# Editing an antibody against a YheE family protein

The target was a YheE family protein from Bacillales: MFENFEIKPLFEDQVHERHQFELNFQGDTYQGVFHDGEINWFHPQPHKELEEEELQAVETEVHKLMGNHLEQ

The starting antibody Fv, numbered sequentially along each chain: VH: QVQLVQSGAEVKKPGASVKVSCKASGYTFTSAWIHWVRQAPGQGLEWMGYITHNGRSRNYHQNFKDRVTMTRDTSISTAYMELSRLRSDDTAVYYCARFDIFDPDTNGKNPWGQGTTVTVSS VL: DIVMSQSPSSLSASVGDRVTITCKSSQSLRYGSNSNIFLAWYQQKPGKSPKLLIYWASDRASGVPDRFSGSGSGTDFTLTISSLQPEDFATYYCQQLYDYPTFGQGTKLEIK

Predicted complex (target, then binder):
């Protein structure tokens, strides 16, 4: 479990079923859109800043959190 | 209605600094990243950087990295961009903007400030 | 930086014409194998700030007339105005948000 990890839903485009979210991770902030079970990162791209293991763990948590959010 | 209102025009001499403000209204300031973009006379749009809504993360384009500082004051919903060691080719209109496409508070329009003209002349 | 190359740099057209503006990125704007595209189009009139027209390459922003459409994927994108109106005189910019935001150099559209 990573410390200083927070995923926060921001905005929802219900027409296109797109869910904007923010990730705060170890003092840095990233932003993406979850759509159709896929993560779409905006700038900055996490893969350019994070080690492969960190990125994999982050994306796993995004999928988990956003999957739970959508099952409401 | 979401608005970004910027500070007024500035005339500066080479070597000086300028600080442009961008006040947000009509939405929750704590959810928006503020980007800064400039446009020299007759030229295109040049991205300068962003500051996150909480001020924790700042990212500056390489061309400005050693001269620009972006800050914010959440208590008055205001972001700032300061550019130091001004040169004549820094003469431009400076915009603040949001690039969050899906925010219902913006009615899907990605608001831009009205622009702040900075003129650098000897 | 991802370079966005627009074509043409300028054009003149008549009211009612169909106009196409192209934008090409120096690298793919897709994340992995997904078809997701962080490509936007802006309209800027003289003395005004830019106005969002298209996001996600093909989705029209709120309040934008349906004569504006966007298409493309990967590296090649187009903005089409199906029936040009007098108020469409402006400069048009593409923008990518995949990495550090960059804009195309602009396309100036003049109405005859």
């Amino acid at each position: 479990m990573f410390e200083n990890f927070e995923i926060k839903p921001l905005f929802e485009d219900q027409v296109h079923e797109r869910h904007q979210f923010e990730l705060n991770f170890q003092g840095d902030t990233y932003q993406g859109v979850f759509h159709d079970g896929e993560i779409n990162w905006f700038h900055p791209q996490p893969h350019k800043e994070l080690e492969e293991e960190e990125l994999q763990a982050v994306e796993t948590e995004v999928h988990k959190l956003m999957g739970n959010h959508l099952e409401q | 209605q979401v608005q970004l209102v910027q500070s007024g025009a500035e005339v500066k001499k080479p070597g000086a600094s300028v600080k442009v403000s961008c006040k947000a209204s009509g939405y929750t300031f704590t959810s928006a990243w503020i980007h800064w973009v400039r446009q020299a006379p007759g030229q295109g749009l040049e991205w300068m950087g962003y500051i996150t809504h909480n001020g924790r993360s700042r990212n500056y384009h390489q061309n400005f990295k050693d001269r620009v500082t972006m800050t914010r004051d959440t208590s008055i919903s205001t972001a700032y961009m300061e550019l130091s060691r001004l040169r004549s080719d820094d003469t431009a209109v400076y915009y603040c903007a949001r690039f969050d496409i899906f925010d219902p508070d913006t009615n899907g329009k990605n608001p831009w400030g009205q622009g702040t003209t900075v003129t650098v002349s000897s | 930086d991802i370079v966005m190359s627009q074509s043409p740099s300028s054009l003149s057209a008549s009211v009612g014409d169909r106009v196409t503006i192209t934008c090409k990125s120096s690298q793919s704007l897709r994340y992995g194998s997904n078809s997701n595209i962080f490509l936007a189009w802006y309209q800027q009139k003289p003395g005004k700030s830019p106005k969002l027209l298209i996001y996600w390459a093909s989705d029209r922003a709120s309040g934008v007339p349906d004569r504006f459409s966007g298409s493309g994927s990967g590296t090649d994108f187009t903005l089409t105005i199906s029936s040009l109106q007098p108020e469409d005189f402006a400069t048009y910019y593409c923008q990518q948000l995949y990495d550090y935001p960059t804009f195309g150099q602009g396309t100036k559209l003049e109405i005859k």

Every structure and effect described here came from computational prediction, not measurement.

## Around the target's Phe11 and Phe42

Round 1 combined heavy-chain P104E and light-chain L97Y. The proline had rested against target Phe11, and the leucine shared a backbone hydrogen bond with target His43. The pair boosted predicted binding and became the working design. Glu104 only grazed target Glu12, while Tyr97 and heavy-chain Phe102 settled against target Phe42. That aromatic packing may have helped, though neither edit was tested alone.

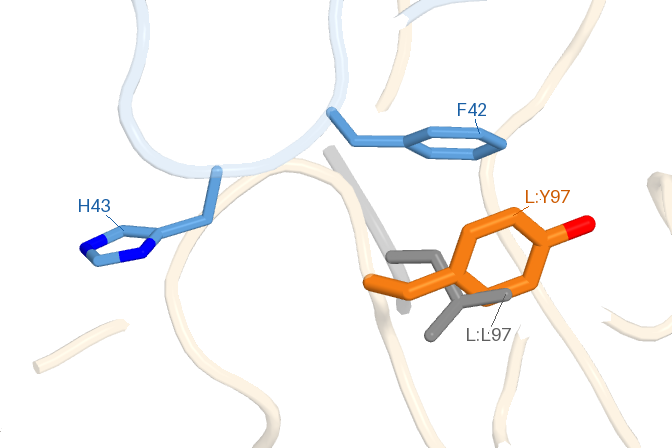
Light-chain L97Y, old side chain gray and new orange, with target Phe42 and His43 in blue. Throughout, dashed lines are the polar contacts of just the one model drawn; the discussion ignores those that don't recur across predictions.

## The target's strands

Round 2 tried heavy-chain W33S and light-chain W56G. Trp33 had covered target Thr29, Gln31 and Pro44, and Trp56 target Arg18, Val33 and Phe42. Computationally, the variant bound far less favorably than the working design. No reliable pose emerged, plausibly because such small residues could not replace two broad rings.

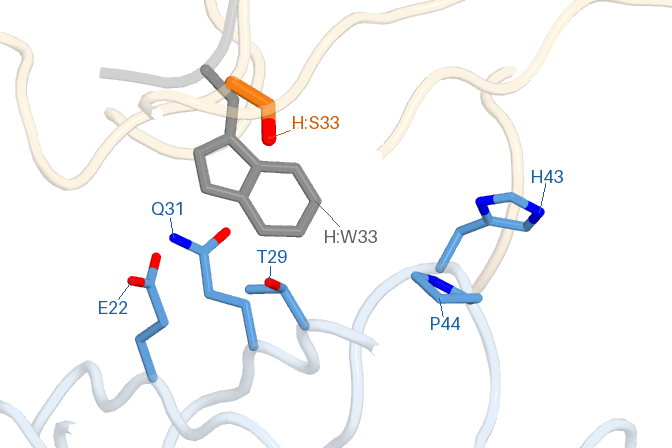
Heavy-chain W33S, overlaid on the earlier pose, with target Glu22, Thr29, Gln31 and Pro44.

Round 3 paired heavy-chain F102I with light-chain N34Y. Phe102 had touched target Leu10, Val33 and Phe42, while Asn34 hydrogen-bonded to target Asn40 and the Ile39 backbone. The variant showed sharply reduced predicted binding and could not be placed confidently. Losing either the ring or the compact polar group could explain it.

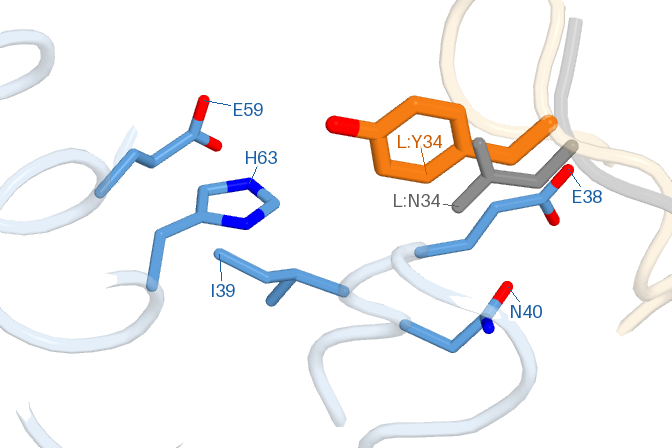
Light-chain N34Y beside target Glu38, Ile39 and Asn40.

Round 4 made light-chain N36T and Y97L. Asn36 had hydrogen-bonded to target Arg18 and His35, and Tyr97 lay against target Phe42. Predicted binding was flat, so the working design stayed. Thr36 lost both bonds but still touched target Asn40, and Leu97 regained its backbone bond to target His43, perhaps an even trade.

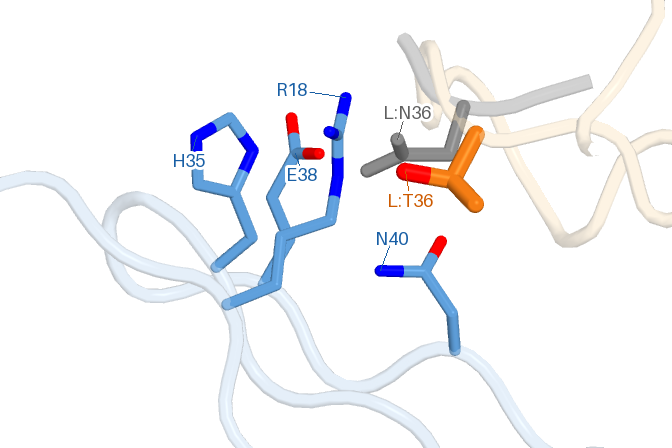
Light-chain N36T with target Arg18, His35 and Asn40.

## The stretch from target Gln45 to Lys48

Round 5 introduced heavy-chain F102N and light-chain Y98W. Phe102 had sat on the target's Leu10, Val33 and Phe42, and Tyr98 against its Gln45. Set against the working design, modelled binding was inferior. Asn102 turned to target Phe11 and Arg18, while Trp98 kept a backbone bond to Gln45 but leaned on target His47. Uncovering the hydrophobic patch was a possible cost.

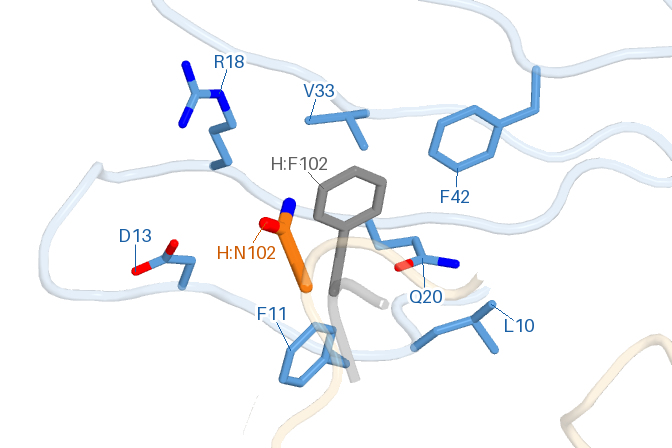
Heavy-chain F102N among target Leu10, Phe11, Arg18, Val33 and Phe42.

Round 6 joined heavy-chain W33S, removing the ring over target Thr29, Gln31 and Pro44, with light-chain D99Q. Asp99 had formed a salt bridge with target Lys48. Predicted affinity was far lower, with no dependable pose. A second failure involving W33S cast suspicion on it, although the lost charge may also have mattered.

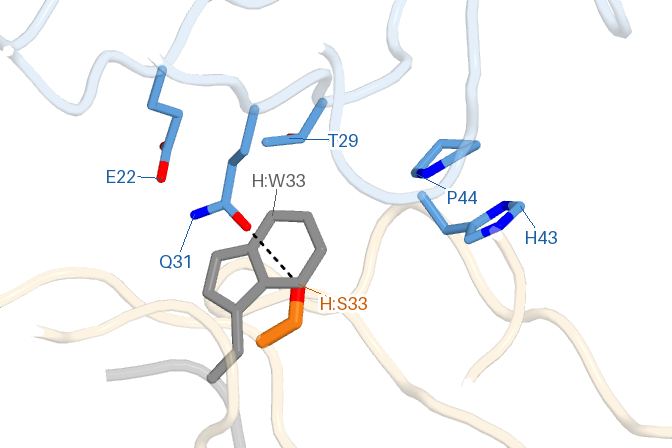
Heavy-chain W33S near target Thr29, Gln31 and Pro44.

Round 7 made light-chain N34Y and D99E, changing the partners of target Ile39 and Asn40 and of target Lys48, respectively. Together they cut predicted binding steeply and left the pose uncertain. Glutamate preserved the charge, so the likely trouble was tyrosine's bulk, glutamate's extra length, or both.

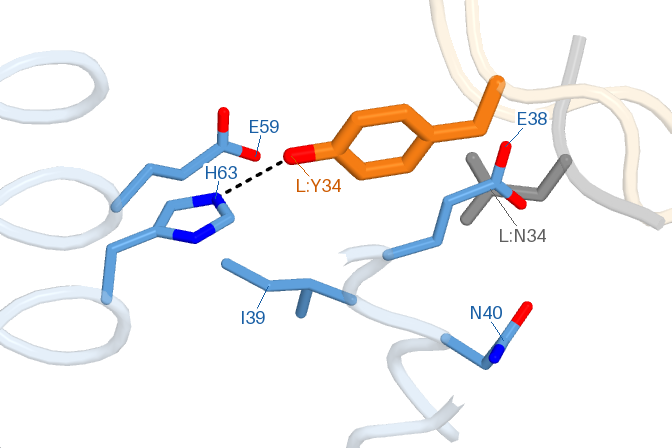
Light-chain N34Y with target Glu38, Ile39 and Asn40.

Round 8 combined heavy-chain S57I and light-chain D99P. Ser57 had only brushed target Asp28, whereas Asp99 paired with target Lys48. In the prediction, this binder fared much worse and found no convincing position. Proline removes the charge and constrains the backbone, which made it the likelier culprit.

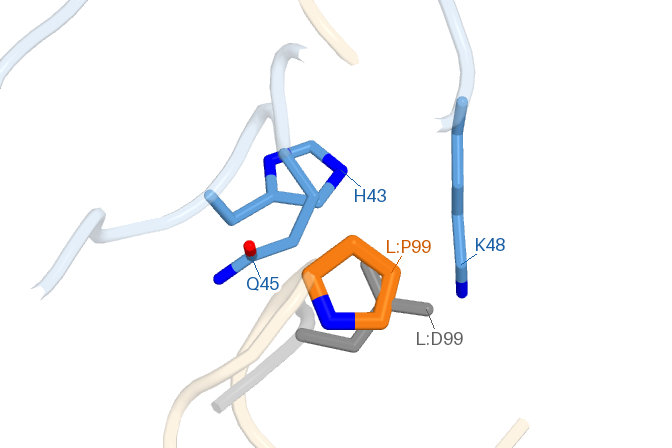
Light-chain D99P, overlaid on the earlier pose, with target His43, Gln45 and Lys48.

## The target's His43 and Phe11 loops

Round 9 tried light-chain Y31L and Y100N. Tyr31 had lain against target Trp41 and hydrogen-bonded to target Glu59, and Tyr100 touched target His43. The variant showed greatly reduced computed binding, without a trustworthy pose. Leucine has neither an aromatic ring nor a hydroxyl, so it may have been unable to stand in for Tyr31.

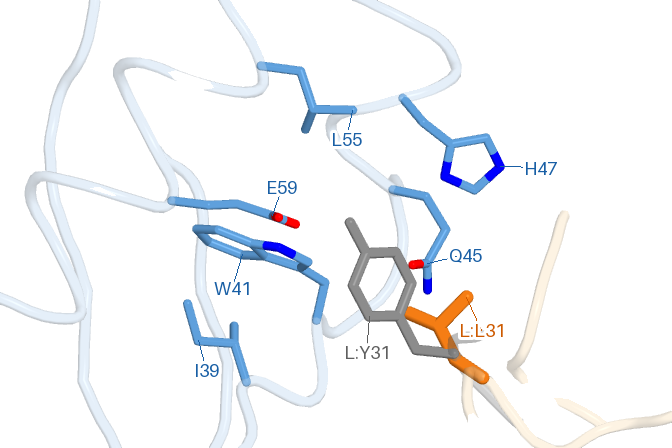
Light-chain Y31L near target Trp41, Leu55 and Glu59.

Round 10 paired heavy-chain R56G with light-chain Y100S. Arg56 had no lasting target contact, and Tyr100 rested on target His43. Predicted binding went up, and both edits entered the working design. Gly56 still made no steady contact, but Ser100 formed a backbone hydrogen bond to His43, and heavy-chain Asn59 replaced heavy-chain Tyr50 as another bonding partner. Serine may have made room around the histidine, though the credit could not be divided.

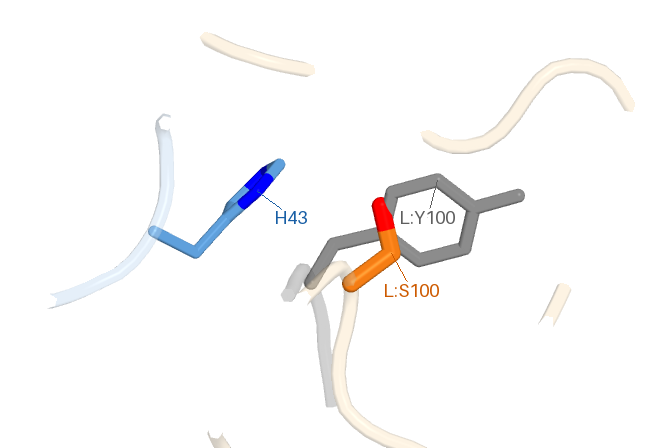
Light-chain Y100S beside target His43.

Round 11 made heavy-chain R98H and D103S. Arg98 had no consistent target partner, and Asp103 touched target Phe11. Modelled binding was about level with the working design, which was retained. His98 stayed out of contact, Ser103 skimmed the Phe11 loop, and light-chain Tyr55 gained hydrogen bonds to target Asp13 and His16, possibly compensating.

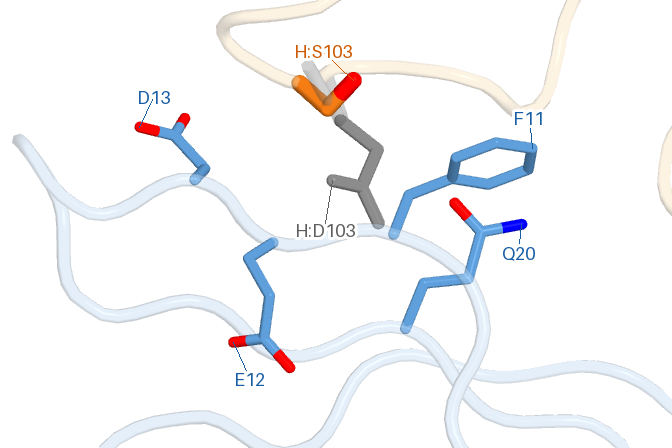
Heavy-chain D103S with target Phe11, Glu12 and Asp13.

## The surface around target Val33

Round 12 made a single edit, light-chain N36I. Asn36 had hydrogen-bonded to target Arg18 and His35 and touched target Asn40. Predicted affinity was higher, and the edit joined the working design. Ile36 nestled against all three and target Val33, suggesting that snug nonpolar packing was worth more here than the hydrogen bonds.

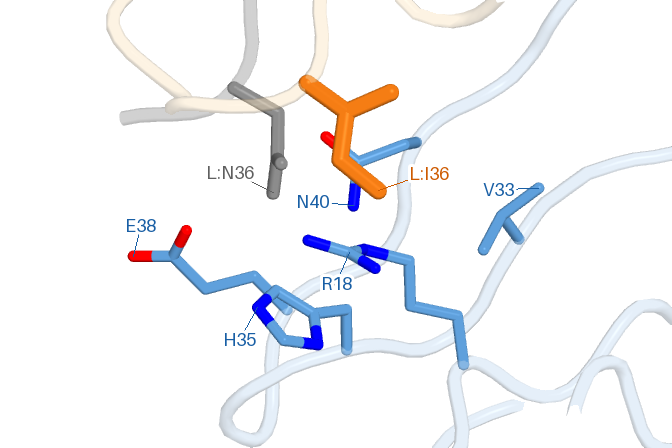
Light-chain N36I among target Arg18, Val33, His35 and Asn40.

Round 13 combined heavy-chain S31K and light-chain I36D. Ser31 had a backbone hydrogen bond to target Lys8, and Ile36 filled the site beside target Val33. The edits greatly weakened predicted binding. The pose shifted, with Lys31 meeting target Phe11, and Asp36 forming a salt bridge to target Arg18 and hydrogen bonds to target His35 and Asn40. Those bonds may not have repaid the cost of stripping water from a charge.

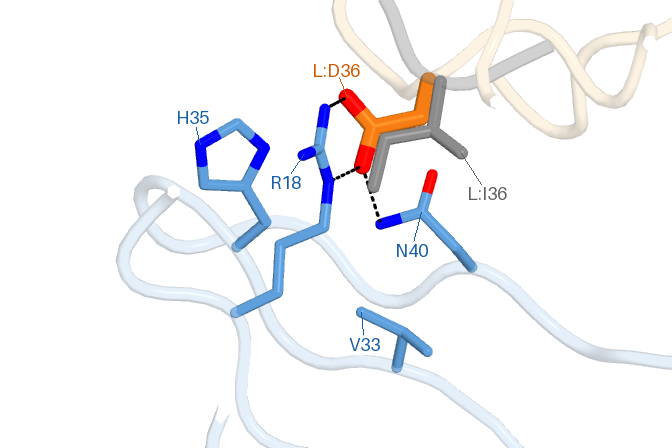
Light-chain I36D with target Arg18, Val33, His35 and Asn40.

Round 14 tried heavy-chain F102L and light-chain P101K, whose old residues touched target Leu10 and His43, respectively. Computationally, the variant bound far less well. Leu102 reached target Gln20, Val33 and Phe42, but Lys101 had no stable contact, and light-chain Tyr97 lost the backbone bond it had by then formed with His43. The proline may have held that binder loop in shape.

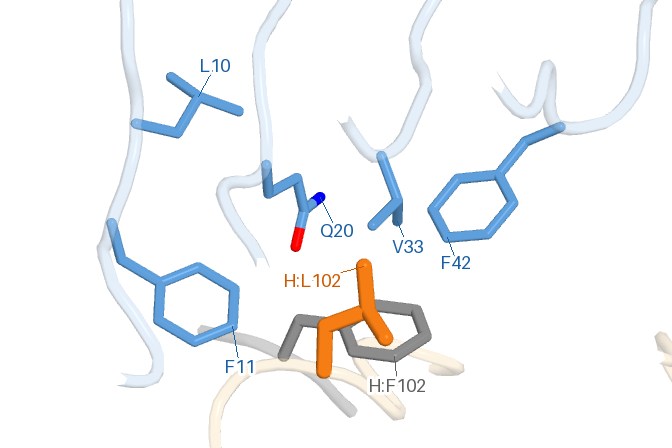
Heavy-chain F102L near target Leu10, Gln20, Val33 and Phe42.

## The target's charges at Glu22, Lys8 and Lys48

Round 15 made heavy-chain W33Y and H53K. Both old residues had hydrogen-bonded to target Glu22, and Trp33 also covered target Thr29, Gln31 and Pro44. The variant showed reduced predicted binding. Tyr33 kept the bond but packed only against Gln31, while Lys53 formed salt bridges with target Glu6 and Glu22. The new charge pairs apparently did not offset the lost coverage.

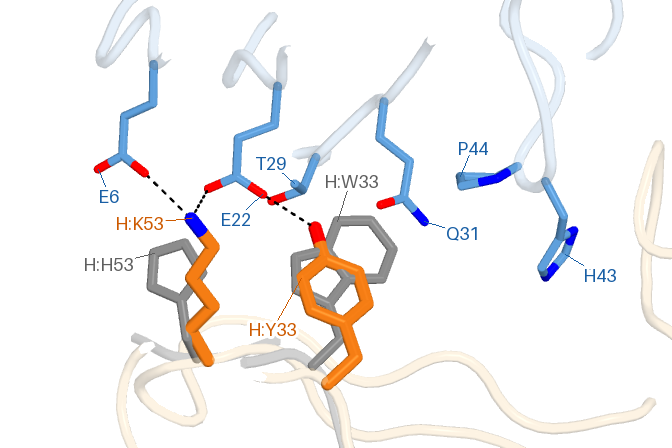
Heavy-chain W33Y and H53K with target Glu6, Glu22, Thr29, Gln31 and Pro44.

Round 16 paired heavy-chain S31Y with light-chain Y97V, at positions making backbone hydrogen bonds to target Lys8 and His43, respectively. Predicted binding held steady, and neither edit was kept. Both bonds survived, and the new tyrosine also touched Lys8. Reliance on the backbone probably explained the tolerance.

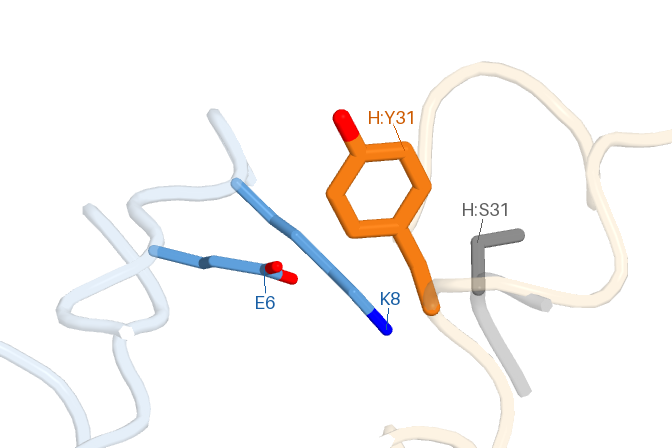
Heavy-chain S31Y beside target Glu6 and Lys8.

Round 17 made light-chain Y97Q and D99Q. Tyr97 had bonded to the backbone of target His43, and Asp99 paired with target Lys48. Against the working design, modelled binding was far inferior, with no credible pose. Since position 97 had accepted leucine and valine, the missing salt bridge seemed the likelier cause.

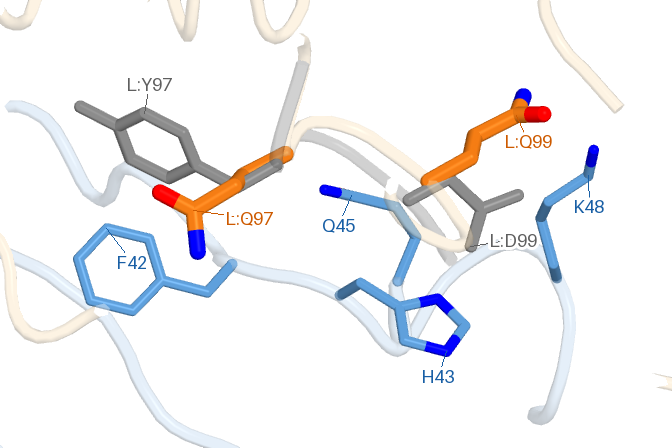
Light-chain D99Q and Y97Q with target Phe42, His43, Gln45 and Lys48.

## The whole interface

The best design came from round 12, carrying heavy-chain R56G and P104E and light-chain N36I, L97Y and Y100S: VH: QVQLVQSGAEVKKPGASVKVSCKASGYTFTSAWIHWVRQAPGQGLEWMGYITHNGGSRNYHQNFKDRVTMTRDTSISTAYMELSRLRSDDTAVYYCARFDIFDEDTNGKNPWGQGTTVTVSS VL: DIVMSQSPSSLSASVGDRVTITCKSSQSLRYGSNSIIFLAWYQQKPGKSPKLLIYWASDRASGVPDRFSGSGSGTDFTLTISSLQPEDFATYYCQQYYDSPTFGQGTKLEIK

It was predicted to bind far better than the start, with moderate confidence in its interface.

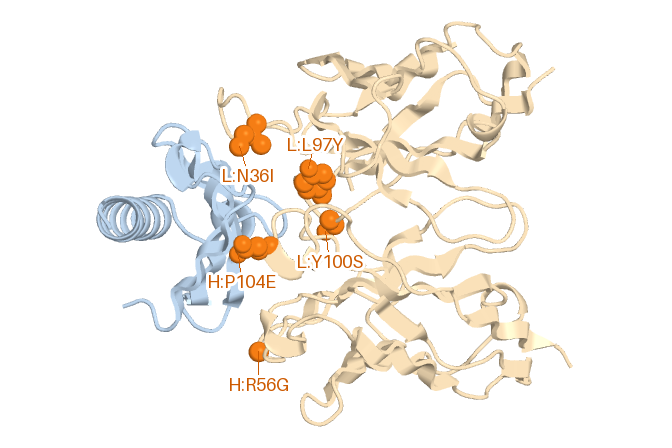
The final complex, target pale blue and binder pale orange, with side chains changed from the start as orange spheres.

The predictions favored a branched hydrophobic side chain at light-chain 36, the only gain traced to a single edit. Paired edits suggested keeping broad aromatics at heavy-chain Trp33 and Phe102 and light-chain Tyr31 and Trp56, a compact hydrogen-bonding residue at light-chain Asn34, and light-chain Asp99 opposite target Lys48. Around target His43, they favored backbone hydrogen bonds, with light-chain Ser100 and Pro101.

The changes to avoid, by these predictions, were shrinking those aromatics, enlarging Asn34, replacing Asp99, or placing a charge at light-chain 36 or 101. New salt bridges did not rescue variants that gave up packing.